# Fitting a nanobody to a Rhizobiaceae HTH cro/C1-type protein

How can a nanobody cover a patch of aromatic and aliphatic side chains while accommodating the acidic residues beside it? That is the problem posed by this largely helical site on an HTH cro/C1-type domain-containing protein from Rhizobiaceae.

Target sequence, possibly one domain of the protein: MEKDPSAALIVGQSLRDHLHASGLSTEQLATRLGIKQGAKMMNLITGRHYFPPDLIEAAVEALGIEPNHFTRAVLRQFFSEEAVDYMCKALSNGPPDTPDELADR

Starting nanobody: QVQLQESGGGLVQAGGSLRLSCKASGITVSEAFMTWYRQAPGKERELVALILYGNLKKTVDSVKGRFTISRDNVQNTVYLEMNNLKPEDTAVYYCNAFDPKTLKAYWGQGTQVTVSS

The predicted pose of the binder on its target:
């Protein structure tokens, strides 16, 4: 697991951009994500804390975020681009098609 | 050496339930990207469900609400609970483990699920 603080900043920026575009307040977003503490919400929005992957669906729904790019950005907080490419293919309901899969069977 | 062993398949009547297990060795399921796929006769292998880091889970629309993926980190095992089974769920079900550190994927041999009407 390769935690990357700069990737957390990118997720935070995406959240702030979509909050601005949506017209939702930070408090309204926190409510939709099930976050009771405003400080916790602020830490996610500023990118000071890593955005939890299990909140992706709620954020996408609340803010109208394009789910593929947001999911990639969230996963990049923890994993290399190559690993995220594999995961995002799986999340798109496609079987993995890398040559190494067949070699490991 | 990574090994994945699926079990729990069988013949079941429509509306029935099964729980599939994928016991892993040589790879830690809490650190891997664990996925269930299925392949029906004459069809391409398709995603069924996955569980990732941070307990991120996904099931495909065709099984949403009926299938649940989970894991037991102590037993190093991933489960697929299948409820309200339909004949169209008939397939060989495969466990897949992707190690994000080595970028290698591993497959089990599969377990047959047959749903009769």
């Amino acid at each position: 697991m390769e935690k990357d603080p700069s990737a957390a900043l990118i997720v935070g920026q995406s959240l702030r951009d979509h909050l601005h575009a949506s017209g939702l307040s930070t408090e309204q977003l926190a409510t939709r994500l099930g976050i009771k503490q405003g400080a916790k919400m602020m830490n996610l929005i500023t990118g000071r804390h890593y955005f939890p992957p299990d909140l992706i669906e709620a954020a996408v729904e609340a803010l109208g975020i394009e789910p593929n790019h947001f999911t990639r950005a969230v996963l990049r907080q923890f994993f290399s681009e190559e690993a995220v490419d594999y995961m995002c293919k799986a999340l798109s309901n496609g079987p993995p098609d890398t040559p190494d899969e067949l070699a490991d069977r | 050496q990574v090994q994945l062993q699926e079990s729990g398949g069988g013949l079941v009547q429509a509306g029935g339930s099964l729980r599939l297990s994928c016991k892993a060795s040589g790879i830690t399921v809490s650190e891997a990207f664990m996925t269930w796929y299925r392949q029906a006769p004459g069809k391409e292998r398709e995603l069924v469900a996955l569980i990732l880091y941070g307990n991120l889970k996904k099931t495909v629309d065709s099984v949403k609400g009926r299938f649940t993926i989970s894991r037991d980190n102590v037993q190093n095992t991933v489960y697929l609970e299948m409820n309200n089974l339909k004949p169209e769920d008939t397939a060989v079900y495969y466990c897949n483990a992707f190690d994000p550190k080595t970028l290698k994927a591993y497959w089990g041999q599969g377990t047959q699920v047959t749903v009769s009407s």

All structures and effects described here come from calculation, not experiment. Numbering runs sequentially along each chain and follows no antibody scheme. Every mutation is made in the nanobody and judged against the working design, the best so far.

## Trial 1

What does Phe98Leu do in CDR3? It is predicted to weaken binding. The phenylalanine rests against target Ala83 and Tyr86, but the leucine variant cannot be placed with confidence, so its contacts offer no explanation.

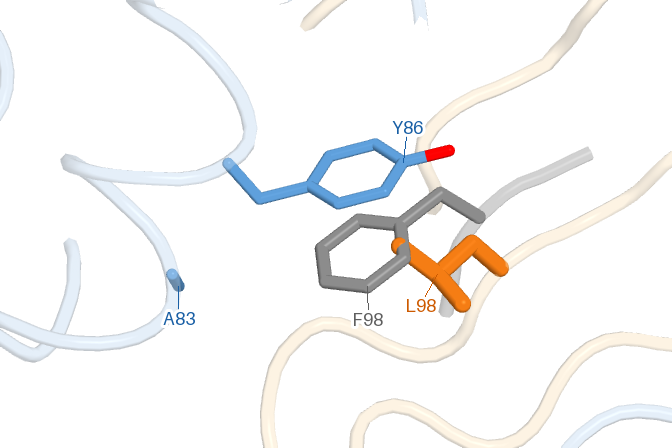
Phe98Leu near target Ala83 and Tyr86, with the old side chain gray, the new one orange and target residues blue. The close-ups each come from a single predicted structure, whose polar contacts are dashed; the discussion ignores those that don't recur across predictions.

## Trial 2

How does Ala105Lys, also in CDR3, fare? The calculation favors it, and it joins the working design. Alanine only grazes target Tyr86 and Asp100, whereas lysine lies against Tyr86, probably helped by its longer hydrocarbon stem. Binder Leu56 also gains contact with target Leu91.

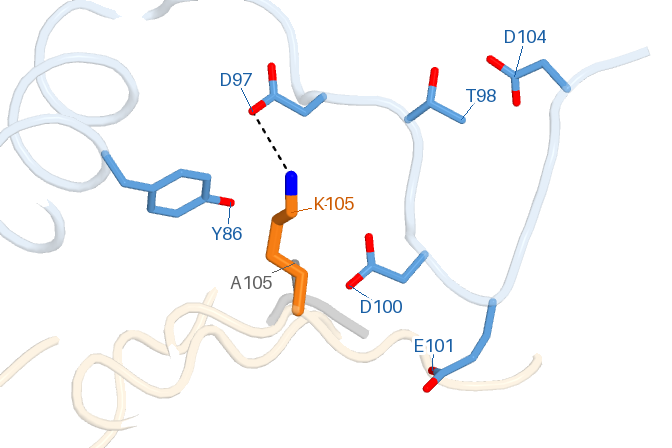
Ala105Lys with target Tyr86, Asp100 and Glu101.

## Trial 3

What happens to Phe98Leu with Lys105 in place? It is again disfavored by the calculation. Leucine keeps target Tyr86 but loses Ala83, suggesting that it covers less of this helix than a ring does. Binder Pro100 loses target Met87, and binder Phe33 trades target Ala90 for Phe79.

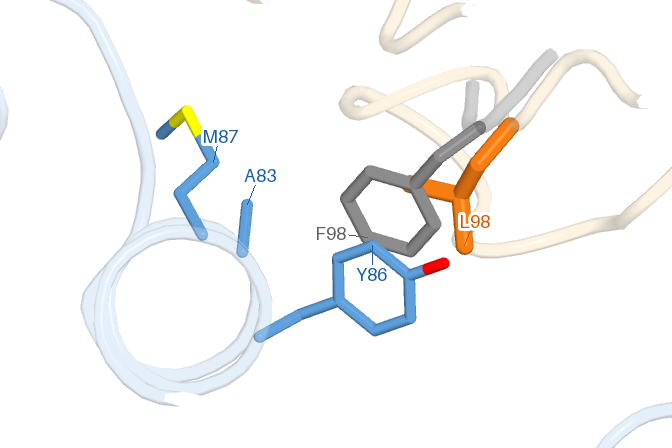
Phe98Leu with target Ala83, Tyr86 and Met87.

## Trial 4

Does Tyr106Trp in CDR3 make a difference? Predicted binding is essentially unchanged, and tyrosine stays. Neither ring touches the target consistently, so the extra surface apparently has nothing to cover.

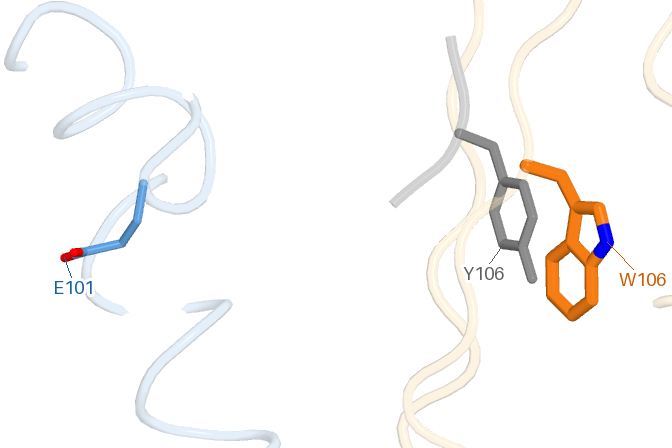
Tyr106Trp with target Glu101.

## Trial 5

What follows from Leu56Gly + Lys58Met in CDR2? The pair is predicted to weaken binding. Leu56 sits against target Pro53 and Leu91, while glycine only brushes Pro53 and Asp54. Methionine retains lysine's contact with target Leu91 but cannot donate its hydrogen bond to that residue's backbone. Either loss could be responsible.

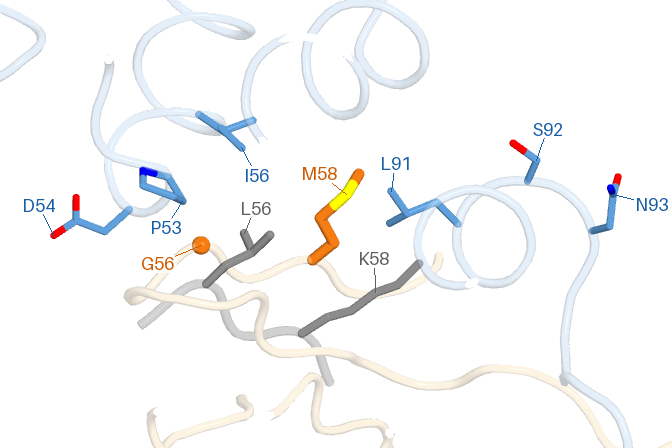
Leu56Gly + Lys58Met with target Pro53, Asp54 and Leu91.

## Trial 6

How is Leu103Tyr received in CDR3? The calculation disfavors it. Tyrosine keeps leucine's contacts with target Glu82 and Ala83 and adds a hydrogen bond to Ser80. However, the nanobody shifts and exchanges several contacts, its Leu50 losing target Leu91. The rearrangement may cost more than the bond returns.

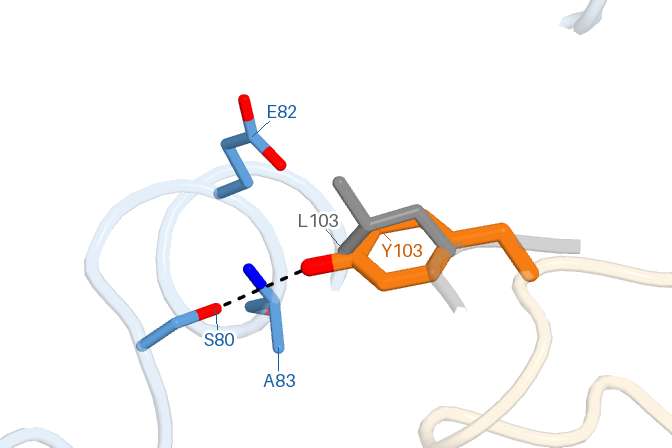
Leu103Tyr with target Ser80, Glu82 and Ala83.

## Trial 7

What comes of Leu52Phe + Lys101Arg, in CDR2 and CDR3 respectively? Together they are predicted to strengthen binding, and both are carried forward. Leucine scarcely reaches target Leu75 and Met87, whereas phenylalanine settles against Phe79 and Met87. Arginine firms up lysine's marginal contact with target Met1.

The backbones of binder Gly54 and Asn55 gain hydrogen bonds to target Asp54, although binder Tyr53 loses target Met1, Phe78 and Phe79. Fuller nonpolar packing is a plausible cause, but neither mutation can be credited alone.

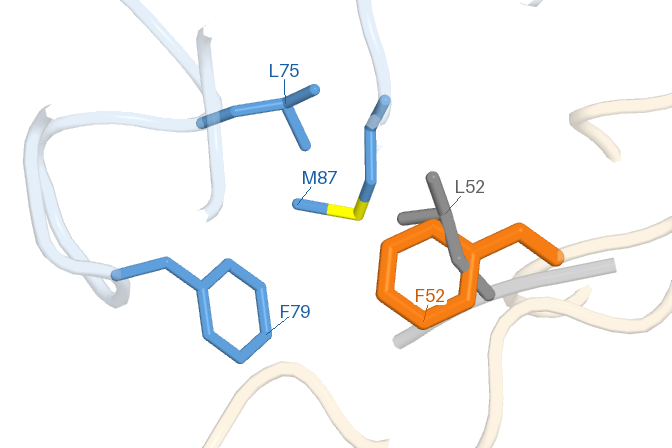
Leu52Phe with target Leu75, Phe79 and Met87.

## Trial 8

What is the effect of Gly54Glu in CDR2? It is favored by the calculation and enters the working design. The backbone hydrogen bond to target Asp54 persists, and binder Tyr53 regains target Phe79. Glutamate adds no side-chain contact and brings a like charge toward Asp54, so the contacts explain little. Replacing flexible glycine may steady the loop.

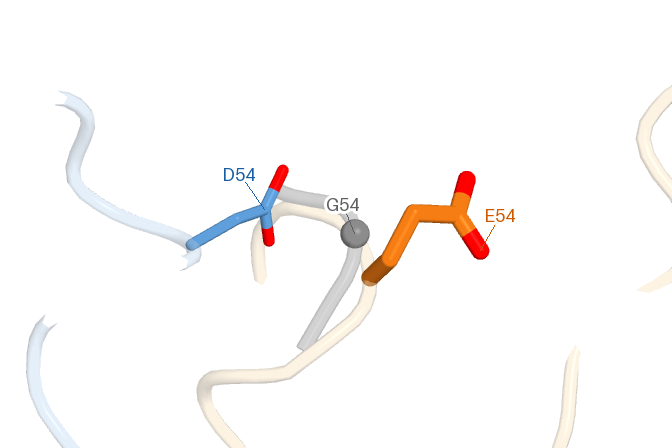
Gly54Glu with target Asp54.

## Trial 9

Does Phe98Tyr alter the interface? The calculation finds little difference, so phenylalanine remains. Both rings lie against target Ala83, Tyr86 and Met87, and the added hydroxyl finds no hydrogen-bond partner on the target. A new contact between binder Tyr94 and target Arg105 brings no evident benefit.

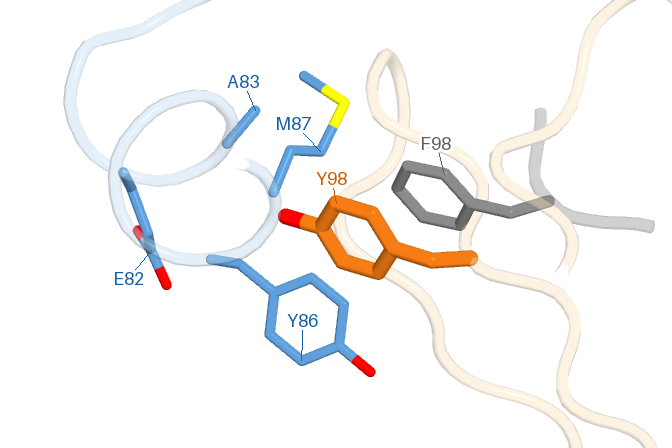
Phe98Tyr with target Ala83, Tyr86 and Met87.

## Trial 10

And Glu54Gly + Phe98Tyr? This combination is predicted to weaken binding sharply. Tyr98 preserves the ring contacts, but binder Gly54 loses the backbone hydrogen bond to target Asp54 and hardly touches it. Since Phe98Tyr alone is neutral, the return to glycine is the likely cause, perhaps through a looser loop.

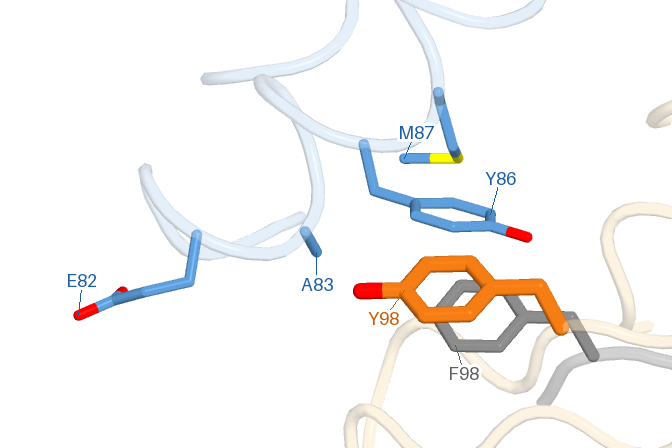
Phe98Tyr with target Ala83, Tyr86 and Met87.

## Trial 11

Where does Phe98Arg lead? It is strongly disfavored by the calculation. Arginine touches and hydrogen-bonds to target Tyr86 but gives up Ala83 and Met87. The nanobody moves, separating its Leu50 from target Leu91 and its Lys105 from target Tyr86. A flexible, charged chain seems a poor substitute for a ring here.

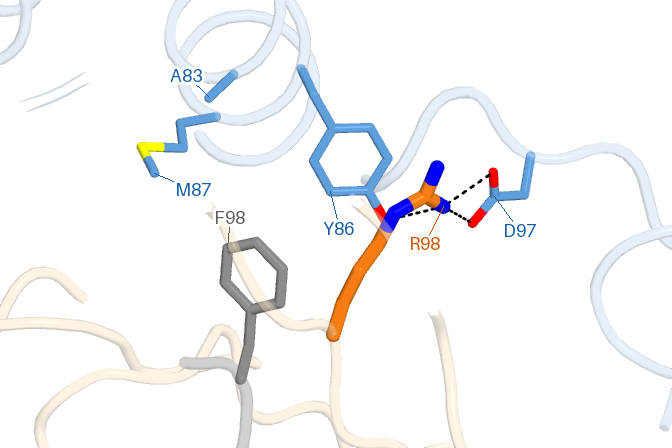
Phe98Arg with target Ala83, Tyr86 and Met87.

## Trial 12

How does Tyr53Leu + Pro100Val, spanning CDR2 and CDR3, compare? Weaker binding is predicted. Both positions keep their target partners: Pro53 and Phe79 for the first, Phe79 and Met87 for the second. Yet binder Glu54 and Asn55 each lose a hydrogen bond to target Asp54, the two acids sit close together, and binder Arg101 leaves target Phe79. Either mutation might disturb the loops.

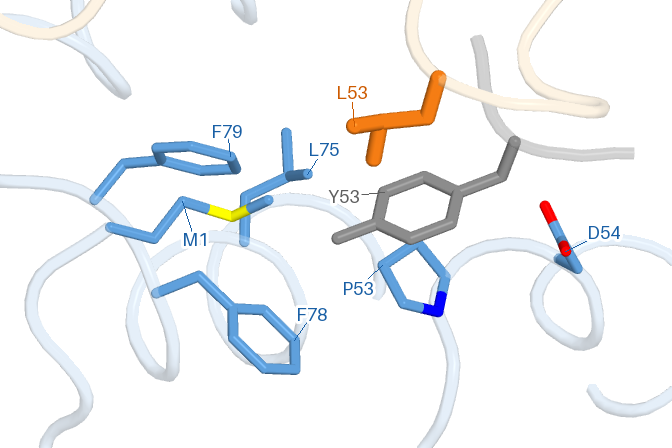
Tyr53Leu with target Pro53, Asp54 and Phe79.

## Trial 13

What does Phe52Val do in CDR2? The calculation disfavors it heavily. Phenylalanine reaches target Phe79 and Met87, while valine, presumably too short, makes no lasting contact. The nanobody shifts, and the backbones of its Glu54 and Asn55 lose their hydrogen bonds to target Asp54.

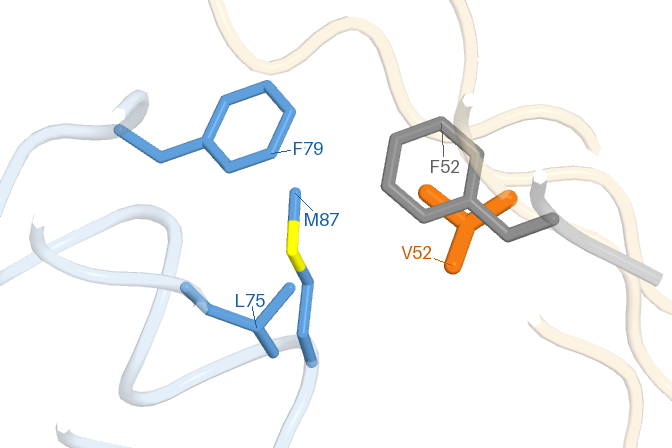
Phe52Val with target Leu75, Phe79 and Met87.

## Trial 14

How does Phe52Pro fare? It is predicted to weaken binding greatly. Proline likewise loses target Phe79 and Met87, and binder Glu54 and Asn55 each lose a hydrogen bond to target Asp54. Its compact ring probably leaves the same gap as valine.

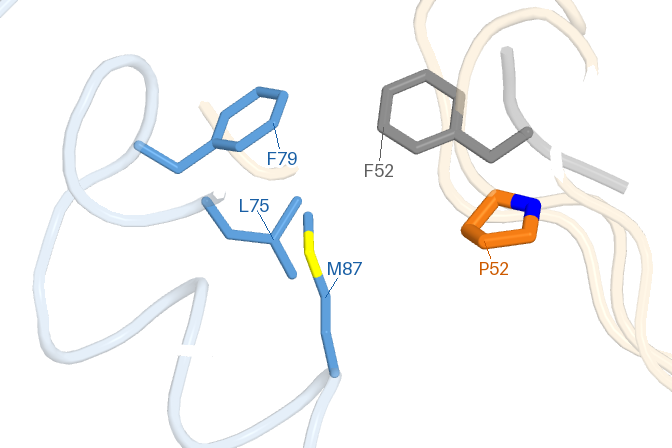
Phe52Pro with target Leu75, Phe79 and Met87.

## Trial 15

What about Phe52Ser? This mutation is strongly disfavored, and the calculation yields no reliable arrangement of the complex. There are no new contacts to interpret, though a small polar side chain would be expected to cover target Phe79 and Met87 poorly.

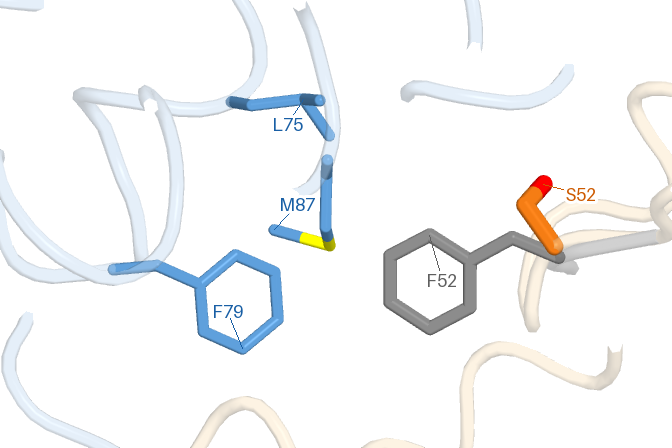
Phe52Ser overlaid on the working design's pose, with target Leu75, Phe79 and Met87.

## Trial 16

What results from Pro100Ala in CDR3? Predicted binding falls steeply. Alanine keeps proline's contact with target Phe79 but loses Met87, and binder Glu54 and Asn55 each give up a hydrogen bond to target Asp54. Similar bond losses accompany Pro100Val in trial 12, suggesting that proline supplies loop shape as well as nonpolar surface.

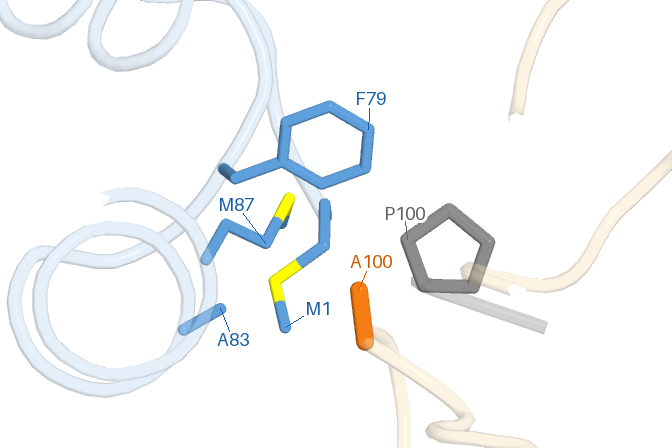
Pro100Ala with target Phe79 and Met87.

## Trial 17

What does Lys58His change in CDR2? It is predicted to weaken binding substantially. Lysine lies along target Leu91 and hydrogen-bonds to its backbone, while histidine abandons both interactions for a bond to Asn93. Binder Tyr53 also loses target Phe79, and binder Asn55 loosens from target Asp54. Considering the methionine variant too, this position seems to need both reach and a hydrogen-bond donor.

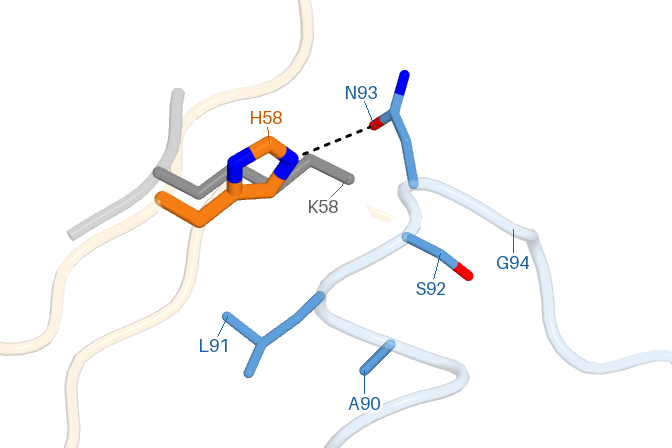
Lys58His with target Leu91 and Asn93.

## Trial 18

How does Phe52Asp perform? The calculation weighs heavily against it and gives no trustworthy placement. Contacts cannot explain the result, but a short, charged side chain is chemically ill suited to replace a ring against target Phe79 and Met87.

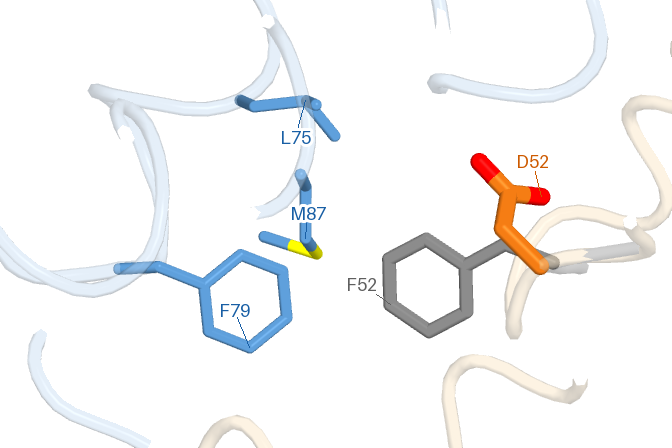
Phe52Asp overlaid on the working design's pose, with target Leu75, Phe79 and Met87.

## The resulting design

The best design comes from trial 8 and carries Leu52Phe + Gly54Glu + Lys101Arg + Ala105Lys. It is predicted to bind far more strongly than the starting nanobody, with a confidently modelled interface.

Final nanobody: QVQLQESGGGLVQAGGSLRLSCKASGITVSEAFMTWYRQAPGKERELVALIFYENLKKTVDSVKGRFTISRDNVQNTVYLEMNNLKPEDTAVYYCNAFDPRTLKKYWGQGTQVTVSS

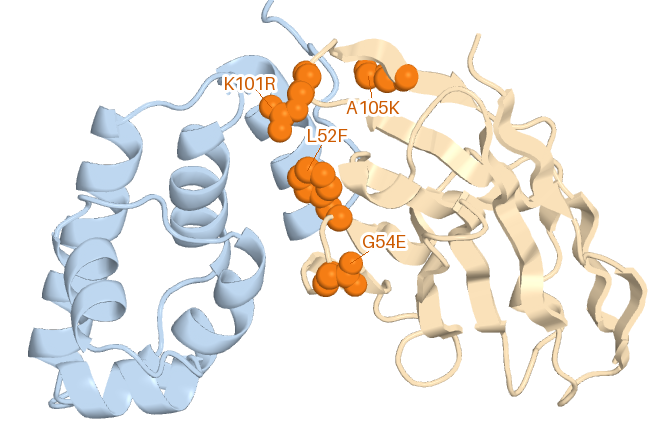
The whole final complex, with the target pale blue, the nanobody pale orange and the side chains that differ from the start as orange spheres.

## What this target wants from a binder

The predictions favor broad nonpolar coverage of target Phe79, Ala83, Tyr86 and Met87. On the binder, that means a large hydrophobic ring at 52, phenylalanine or tyrosine at 98, and proline at 100. Binder Phe33 and Leu50, neither varied here, extend the coverage to target Ala90 and Leu91.

Around this core, the predictions favor binder Lys58 bonding to the backbone of target Leu91, Lys105 lying against target Tyr86, and Leu103 beside target Glu82 and Ala83. Glutamate is preferred to glycine at binder position 54, where the loop hydrogen-bonds to target Asp54. Binder Arg101 touches target Met1 and Phe79, but its separate contribution is unknown.

They argue against small or polar residues at binder position 52, leucine or arginine at 98, alanine at 100 and histidine at 58. They also caution against accepting a new hydrogen bond at the expense of existing packing, as with Leu103Tyr, Phe98Arg and Lys58His.